Substitutions in a minibinder directed at gluconokinase

The surface covered by the binder lay toward the C-terminal end of a gluconokinase from the Terrabacteria group, where a β-strand, a helix and the adjoining loops come together. The binder was a 69-residue miniprotein built largely of strands. All structures and effects described here came from computation, and none was measured in an experiment.

Target sequence: MTDHDVLPPVLVMGVSGSGKSTIGQALADALAEQGQPSTFVDADDLHPGANKEKMRQGTPLTDEDRWPWLDACAARIAEVQASGHRCVMANSALKRAYRDRLRSAAPDLVIAFLDGSHDLIAERQAHRHHEYMPSSLLDSQFATLERPQPDETVVAVSIEGSVDDTVATITSALAVTSG

Starting binder sequence: GLRIRLFTRDRGDYTVLFVEIEYDDDTLTVEFEVRFRDDDGRVRTARIPPLYFPGKRSRYIQVFRFRRR

Predicted complex (target, then binder):
């Protein structure tokens, strides 16, 4: 139990296939082991039913579809923080405008950007699942990506190592930002 | 002003470089390259992507990992 405020929420962001959910869950676990009660939230679980139906049908979401979802994400961050837990949210959040929407409700949000090359991410998906992975999807993700900038309070971390190595690197970098 | 801190940590098969950049003045755009000699004596190079500081207090940490042999 601590007398101090809960530390800022963490947005684990990156292109599809960068490991956001796996790293996000492991990060929340690691922070908890270090004495920071933490809750992992996968933003994809917060889509309203209409969005889930569009995605099931293969219909791309518009920004208008995303705004209510991003508002729900922001509300969940605030809810977790108010409960006394540090929120760790996985969300691709590829555009600055999406991150700004989240930040409007969580102004101290820290971005943990999972920085991986196209080739690395493609290789990992092929090895892990042995599934067809259309390069056009990954190309689209990188084309959409607006890299986070310094005014967003950013820790940019290479994902070339193992999940454990990446998590340890993020926790170390988060400790520096707390100083 | 512009403050840049560099430090390294060994983490198993990797040397991890932390580049912390802080800036608290007017607008600034920077890009630069970090070169350092690691504990094995190798010169390593890491390029920081172009950063735009929009005229408010900002902090950016870029982390690189370099495989040891």
């Amino acid at each position: 139990m601590t007398d101090h405020d809960v530390l800022p929420p963490v947005l684990v962001m990156g292109v599809s296939g960068s490991g956001k959910s796996t790293i996000g869950q492991a990060l929340a676990d690691a922070l908890a082991e270090q004495g920071q009660p933490s809750t992992f939230v996968d933003a994809d679980d917060l889509h309203p039913g209409a969005n889930k139906e569009k995605m099931r049908q293969g219909t791309p979401l518009t920004d208008e579809d995303r705004w209510p979802w991003l508002d729900a994400c922001a509300a969940r961050i605030a809810e977790v923080q108010a409960s006394g837990h540090r929120c760790v949210m996985a969300n691709s959040a590829l555009k600055r405008a999406y991150r700004d929407r989240l930040r409007s409700a969580a102004p101290d949000l820290v971005i943990a950007f999972l920085d991986g090359s196209h080739d690395l991410i493609a290789e990992r998906q092929a090895h892990r699942h042995h599934e067809y992975m259309p390069s056009s999807l990954l190309d689209s993700q990188f084309a959409t990506l607006e890299r986070p900038q310094p005014d967003e309070t950013v820790v940019a971390v290479s994902i070339e190592g193992s999940v454990d190595d990446t998590v340890a690197t993020i926790t170390s970098a988060l400790a520096v930002t707390s100083g | 002003g512009l403050r840049i801190r560099l430090f390294t940590r060994d983490r198993g098969d990797y040397t991890v470089l932390f580049v912390e950049i802080e800036y608290d003045d007017d607008t600034l755009t920077v890009e630069f390259e970090v070169r350092f000699r690691d504990d094995d004596g190798r010169v390593r190079t890491a390029r920081i992507p172009p950063l735009y500081f929009p005229g408010k207090r900002s902090r950016y940490i870029q982390v690189f990992r370099f495989r040891r042999r």

Each trial was made on, and compared with, the best design up to that point, called the template. The first template was the starting design, which could not be placed on the target with confidence.

Trial 1. The substitutions P50A, P54S and Y60Q replaced two loop prolines and a tyrosine in the binder's seventh strand, none of which had assignable contacts. The variant underperformed in silico and was dropped. Its position on the target also remained uncertain. Removing prolines can loosen loops, and glutamine offers less nonpolar surface than tyrosine, but neither effect could be singled out.

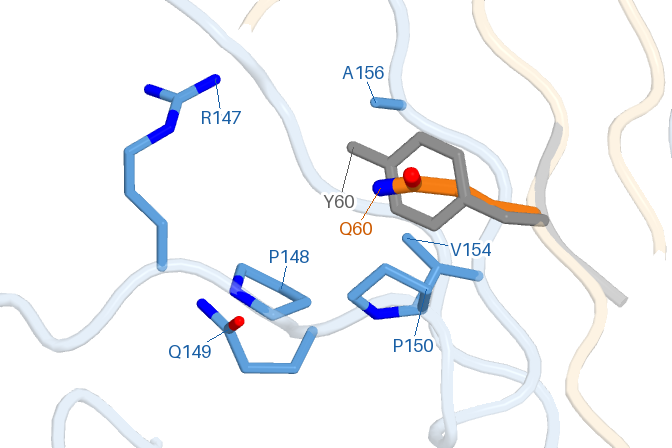
Y60Q, with the old side chain in gray, the new one in orange and target residues, including Gln149, Pro150 and Val154, in blue. Each close-up shows one of several predicted models, with close polar atoms joined by dashes; the discussion ignores those that don't recur across predictions.

Trial 2. Y60F removed only the hydroxyl from the same binder tyrosine, whose partners were still undefined. The variant performed about as well as the template in silico and was not adopted. With neither design reliably placed, the comparison said little about the hydroxyl's role at an interface.

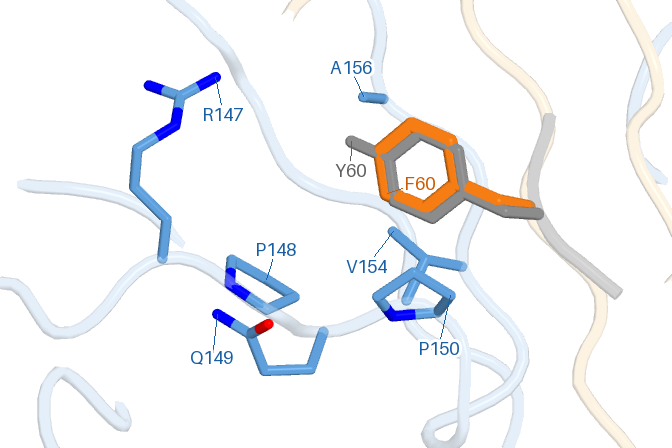
Y60F, shown with target residues Gln149, Pro150, Val154 and Ala156.

Trial 3. R65Q exchanged a long, positively charged side chain in the binder's seventh strand for a shorter, neutral amide. The arginine had no dependable contacts. This design was expected to be a stronger binder and became the template. It now had a confidently modelled position, in which binder Gln65 hydrogen-bonded to target Ser158 through its backbone and to that serine's backbone through its side chain. An amide can both donate and accept hydrogen bonds, which probably suited the exposed backbone of this target loop.

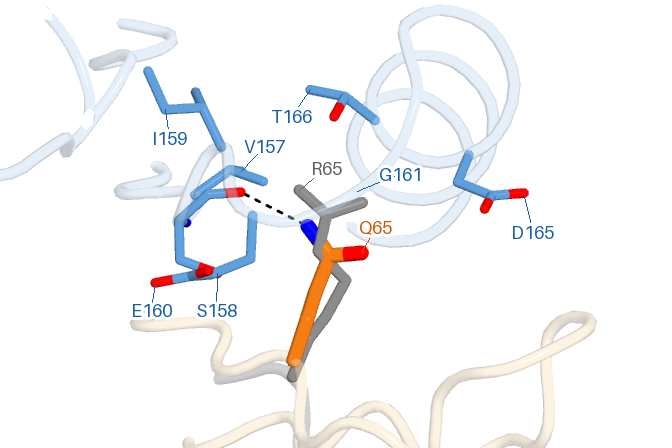
R65Q beside the target segment from Val157 to Gly161, with Asp165 and Thr166.

Trial 4. R11I altered the binder's first strand, where the arginine had rested against Ala168 and hydrogen-bonded to Ser172 of the target helix. The variant outperformed the template in silico and replaced it. Ile11 gave up the hydrogen bond but lay against both Ala168 and Thr169, whose methyl groups plausibly suited a compact nonpolar neighbor. Elsewhere, binder Tyr14 gained contact with target Asp165 and binder Gln62 with target Ala156, while binder Phe18 lost target Thr169. The side chain of binder Gln65 moved its hydrogen bond from the backbone of target Ser158 to that of Glu160.

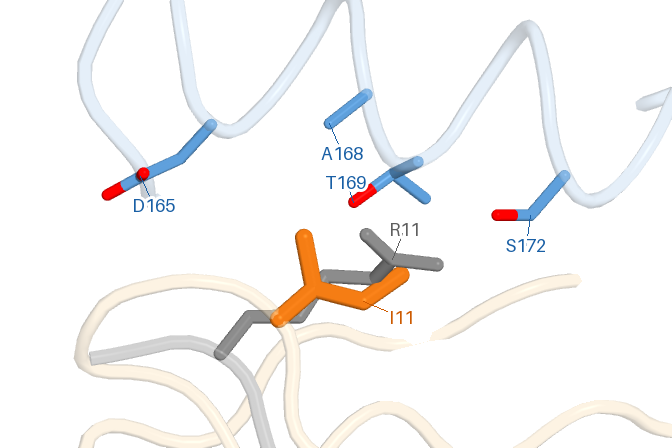
R11I, shown with Asp165, Ala168, Thr169 and Ser172 of the target helix.

Trial 5. F64M put a flexible side chain in place of a seventh-strand aromatic ring that had only grazed target Ser158. A weaker binder was expected, and the template was kept. Met64 was just as marginal a contact, but binder Gln62 no longer lay against target Ala156. The phenylalanine may have helped hold this part of the binder in shape, since its own contact did not explain the loss.

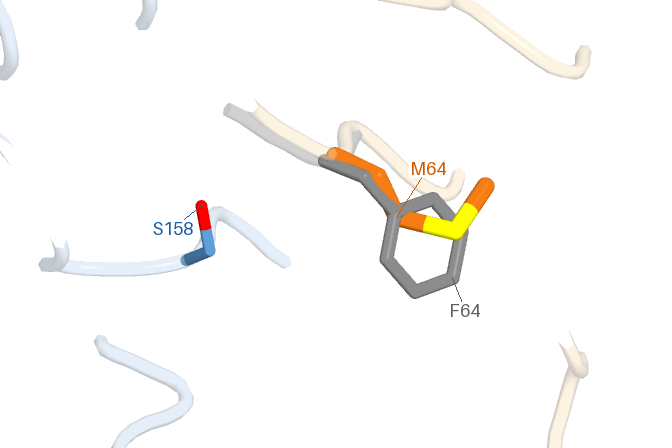
F64M, shown with target Ser158.

Trial 6. V63Y introduced a large aromatic residue into the seventh strand. Binder Val63 had formed backbone hydrogen bonds with target Ala156 and Ser158, and its side chain had sat against Val157 and Thr169. The variant underperformed by a wide margin in silico and was discarded. It could no longer be placed reliably on the target. The likely cause was a lack of room between the target's strand and helix, where a tyrosine would push the paired backbones apart.

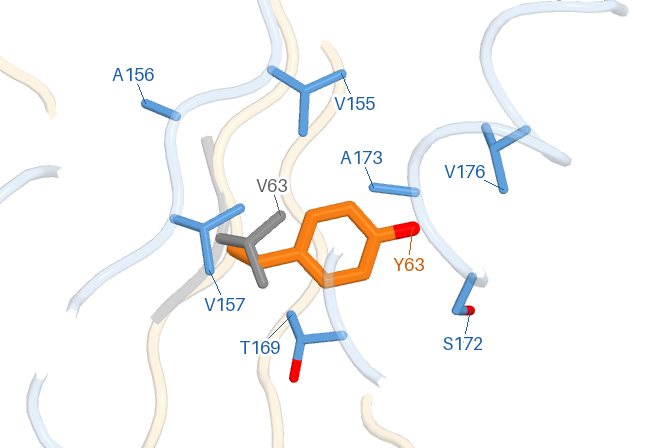
V63Y, shown with target residues including Ala156, Val157, Thr169 and Ala173.

Trial 7. V63A reduced the same binder valine, the neighbor of target Val157 and Thr169, to a methyl side chain. This variant was expected to be a stronger binder and was carried forward. Ala63 lost those side-chain contacts but kept the backbone pairing with target Ala156 and Ser158. Binder Phe7 reached target Val176, binder Phe18 regained target Thr169, and binder Arg59 formed a backbone hydrogen bond with target Pro150, although binder Tyr60 lost target Gln149. Together with the tyrosine result, this suggested a tight site where a small residue let the surrounding surfaces settle together.

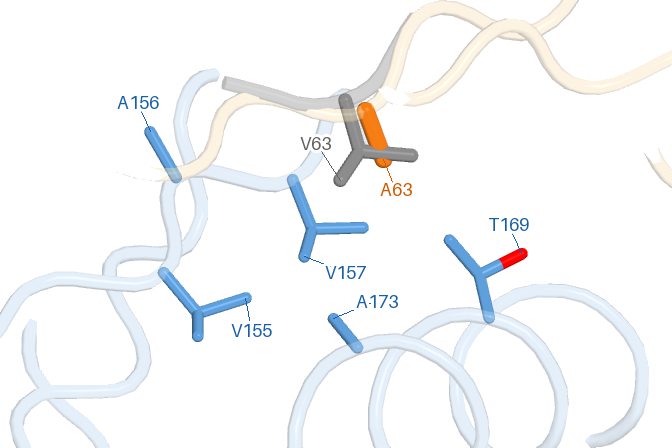
V63A, shown with target Val155, Ala156, Val157, Thr169 and Ala173.

Trial 8. I11V, Y14R and P49A were combined. Binder Ile11 had contacted target Asp165, Ala168 and Thr169, and binder Pro49 had leaned on target Arg147. Binder Tyr14 had hydrogen-bonded to the backbone of target Glu160 and lain along Glu160, Gly161 and Asp165. Performance in silico was essentially unchanged, so the template stayed. Val11 retained only Ala168, Ala49 still met Arg147, and Arg14 kept the hydrogen bond while adding a salt bridge to Asp165. Binder Asp13 also hydrogen-bonded to Asp165 through its backbone, bringing like charges close, and binder Val16 replaced Phe18 against target Thr169. Contacts with target Pro150 and Asp151 were also lost. Gains and losses may have cancelled.

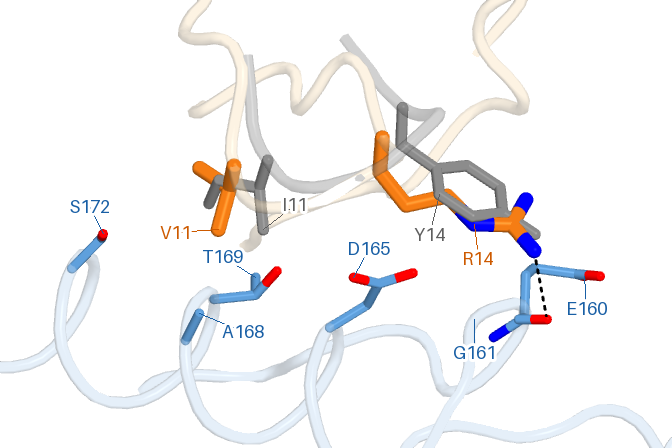
Y14R and I11V, shown with target residues including Glu160, Asp165, Ala168 and Thr169.

Trial 9. R9W, Y14L and E20D changed the binder's first two strands. Arg9 had only brushed target Ser172, and Glu20 target Val176, whereas Tyr14 had engaged target Glu160, Gly161 and Asp165. The design was expected to be a much weaker binder and was set aside. No trustworthy placement remained from which to read contacts. A bulky tryptophan against the helix, a leucine beside acidic residues or the shortened acid at position 20 could each have contributed.

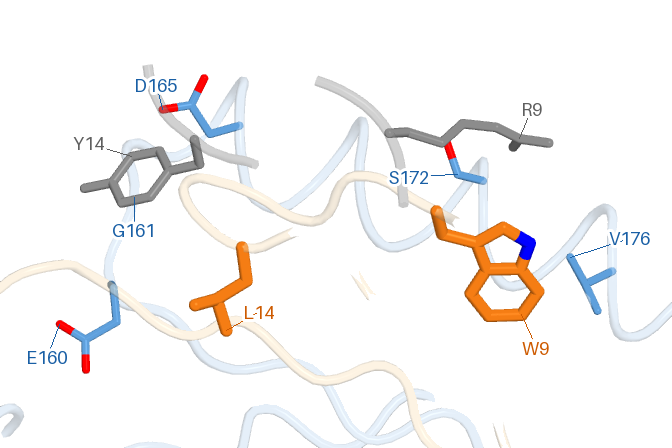
Y14L and R9W, with the variant laid onto the earlier design's pose beside target Glu160, Gly161, Asp165, Ser172 and Val176.

Trial 10. I11V, E20A and Y60F each trimmed a binder side chain. Ile11 had covered target Asp165, Ala168 and Thr169, Glu20 had skimmed target Val176, and Tyr60 had rested on target Pro150 and Val154. In silico the variant underperformed badly, leaving the template in place. Val11 lost Thr169, while Ala20 and Phe60 kept their predecessors' partners. Binder Ala63 gained target Val157, and binder Arg59 lost a hydrogen bond to the backbone of target Val176. These modest shifts did not account for so large a drop. I11V and Y60F had each appeared in a neutral trial, which cast some suspicion on E20A, but the backgrounds differed and no variant isolated it.

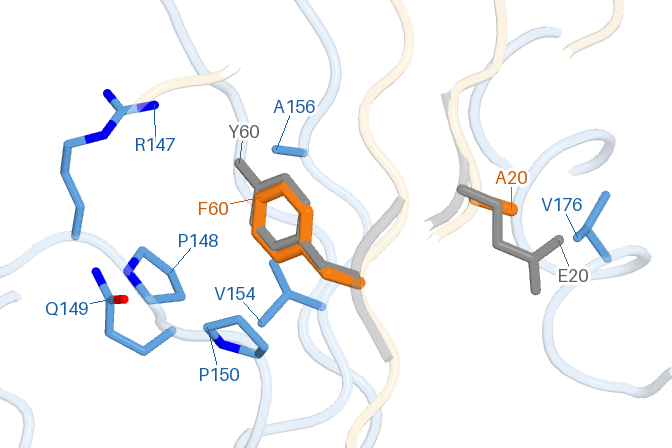
Y60F and E20A, shown with target residues including Pro150, Val154 and Val176.

Trial 11. L51N placed a polar amide in the binder's sixth strand, where the leucine had lain against target Pro150. The result was expected to be a far weaker binder and was not kept. Asn51 still reached Pro150, but a proline ring offers an amide side chain little to hydrogen-bond with. The leucine's nonpolar bulk and shape probably mattered, either against the proline or within the binder's own fold.

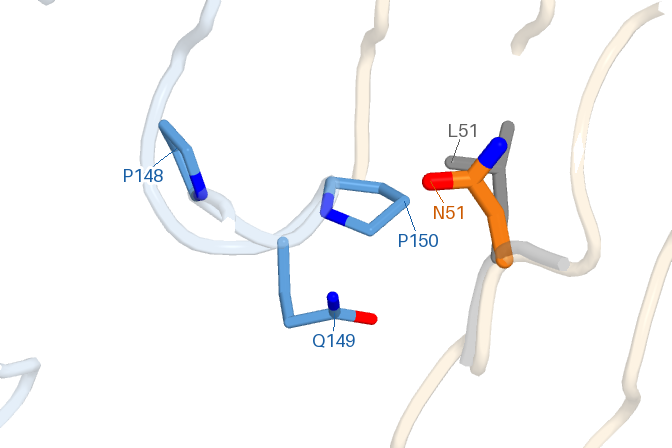
L51N, shown with target Pro148, Gln149 and Pro150.

Trial 12. L51I, Y52H and F53Y altered consecutive residues of the sixth strand. Binder Leu51 and Phe53 had both contacted target Pro150, and the backbone of binder Tyr52 had hydrogen-bonded to target Gln149. This combination greatly underperformed in silico and was dropped. Ile51 and Tyr53 stayed against Pro150, but His52 lacked the hydrogen bond and made only glancing contact with Gln149 and Pro150. Binder Lys56 came near the like-charged target Arg96. Contacts of binder Tyr14, Pro49 and Gln62 with target Asp165, Arg147 and Asp115, respectively, disappeared. Such scattered changes suggested a shift in how the binder sat, attributable to no single substitution.

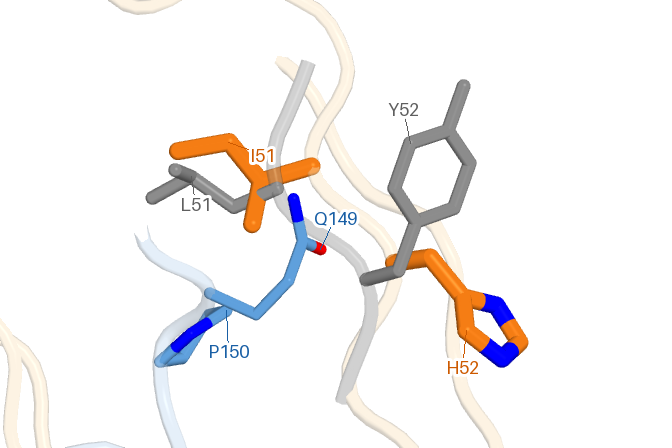
L51I and Y52H, shown with target Gln149 and Pro150.

Trial 13. E33D shortened an acidic residue in the binder's fourth strand that had no persistent contact with the target. The variant was expected to bind about as strongly as the template, which was retained. Asp33 also stayed clear of the target, and a charge-preserving change away from the interface presumably had little to disturb.

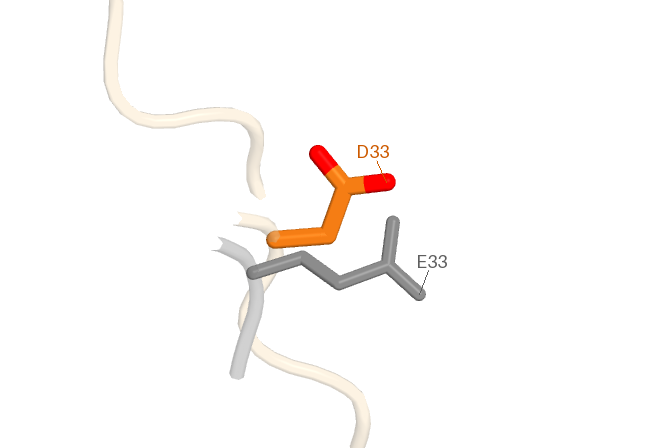
E33D, with no target residue near enough to be drawn.

Trial 14. Y52R, S58L and I61V were made together. Binder Tyr52 had hydrogen-bonded through its backbone to target Gln149, and binder Ser58 had touched target Pro150. Binder Ile61 had paired with the backbone of target Val154 and Ala156, with its side chain against Val155, Val176 and Thr177. The variant outperformed in silico and became the template. Arg52 preserved the bond to Gln149, and Leu58 extended to Asp151 as well as Pro150. Val61 kept the pairing with Ala156, lost Val154 and Val155, and sat against Ala173, Val176 and Thr177. Binder Glu20 closed on target Val176, while binder Lys56, Arg59 and Gln65 lost interactions with target Asp151, Pro150 and Ser158, respectively. As at position 63, a smaller residue may have fitted better beside the helix, though the three substitutions were not separated.

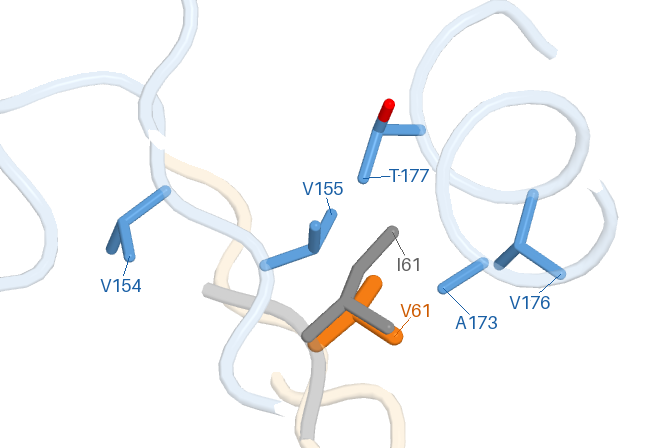
I61V, shown with target Val154, Val155, Ala173, Val176 and Thr177.

Trial 15. R9K, Y14S and L58Q were introduced. Binder Arg9 had been in marginal contact with target Ser172, and binder Leu58 had covered target Pro150 and Asp151. Binder Tyr14 had lain along target Glu160 and Gly161, hydrogen-bonding to the backbone of the former. A stronger binder was expected, and all three substitutions were kept. Lys9 hydrogen-bonded to Ser172, Gln58 held the leucine's contacts, and Ser14 only brushed target Asp165. The backbone of binder Asp13 bonded to Asp165 despite their like charges. Binder Gln65 regained the backbone of target Ser158 while releasing Glu160 and Thr169. The lysine's hydrogen bond and a polar residue beside Asp151 were plausible contributors, but credit could not be assigned.

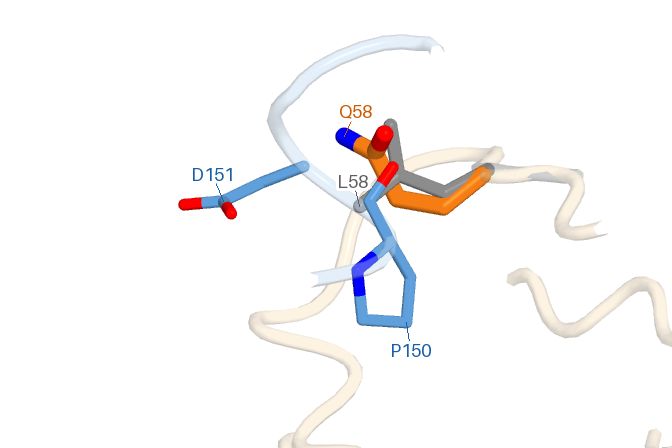
L58Q, shown with target Pro150 and Asp151.

The design from trial 15 was the best overall. It carried R9K, R11I, Y14S, Y52R, S58Q, I61V, V63A and R65Q, had a confidently predicted interface, and far outperformed the starting design in silico.

Final binder sequence: GLRIRLFTKDIGDSTVLFVEIEYDDDTLTVEFEVRFRDDDGRVRTARIPPLRFPGKRQRYVQAFQFRRR

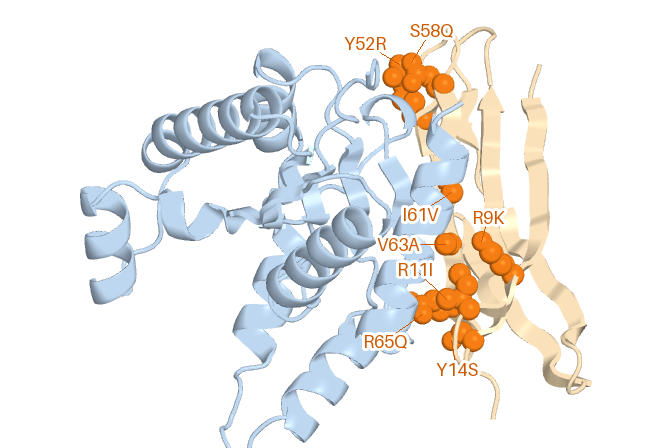
The final complex, with the target in pale blue, the binder in pale orange and the side chains that differ from the start as orange spheres.

The predictions favored a binder whose seventh strand paired with the target backbone at Ala156 and Ser158. Along that strand they favored alanine at binder position 63 and glutamine at 65, whose final hydrogen-bond partners were target Ser158, Gly161 and Thr166. Phenylalanine was preferred to methionine at 64, and valine at 61 was supported only in combination. Binder Gln62 and Arg59 added hydrogen bonds to target Asp115 and the Val176 backbone.

The target helix was best covered by nonpolar side chains, with binder Ile11 against Ala168 and Thr169, Phe18 against Ser172 and Ala173, and Phe7 against Val176. Binder Lys9 supplied a hydrogen bond to Ser172, and Glu20 also met Val176. Target Pro150 was surrounded by binder Leu51, Phe53, Gln58 and Tyr60, with the backbone of binder residue 52 bonded to target Gln149. Of the individual substitutions, the predictions argued most clearly against a bulky residue at position 63 and polar asparagine at 51. They also advised caution in shortening Glu20 or changing residues 51 to 53 together, although that evidence came only from combined substitutions.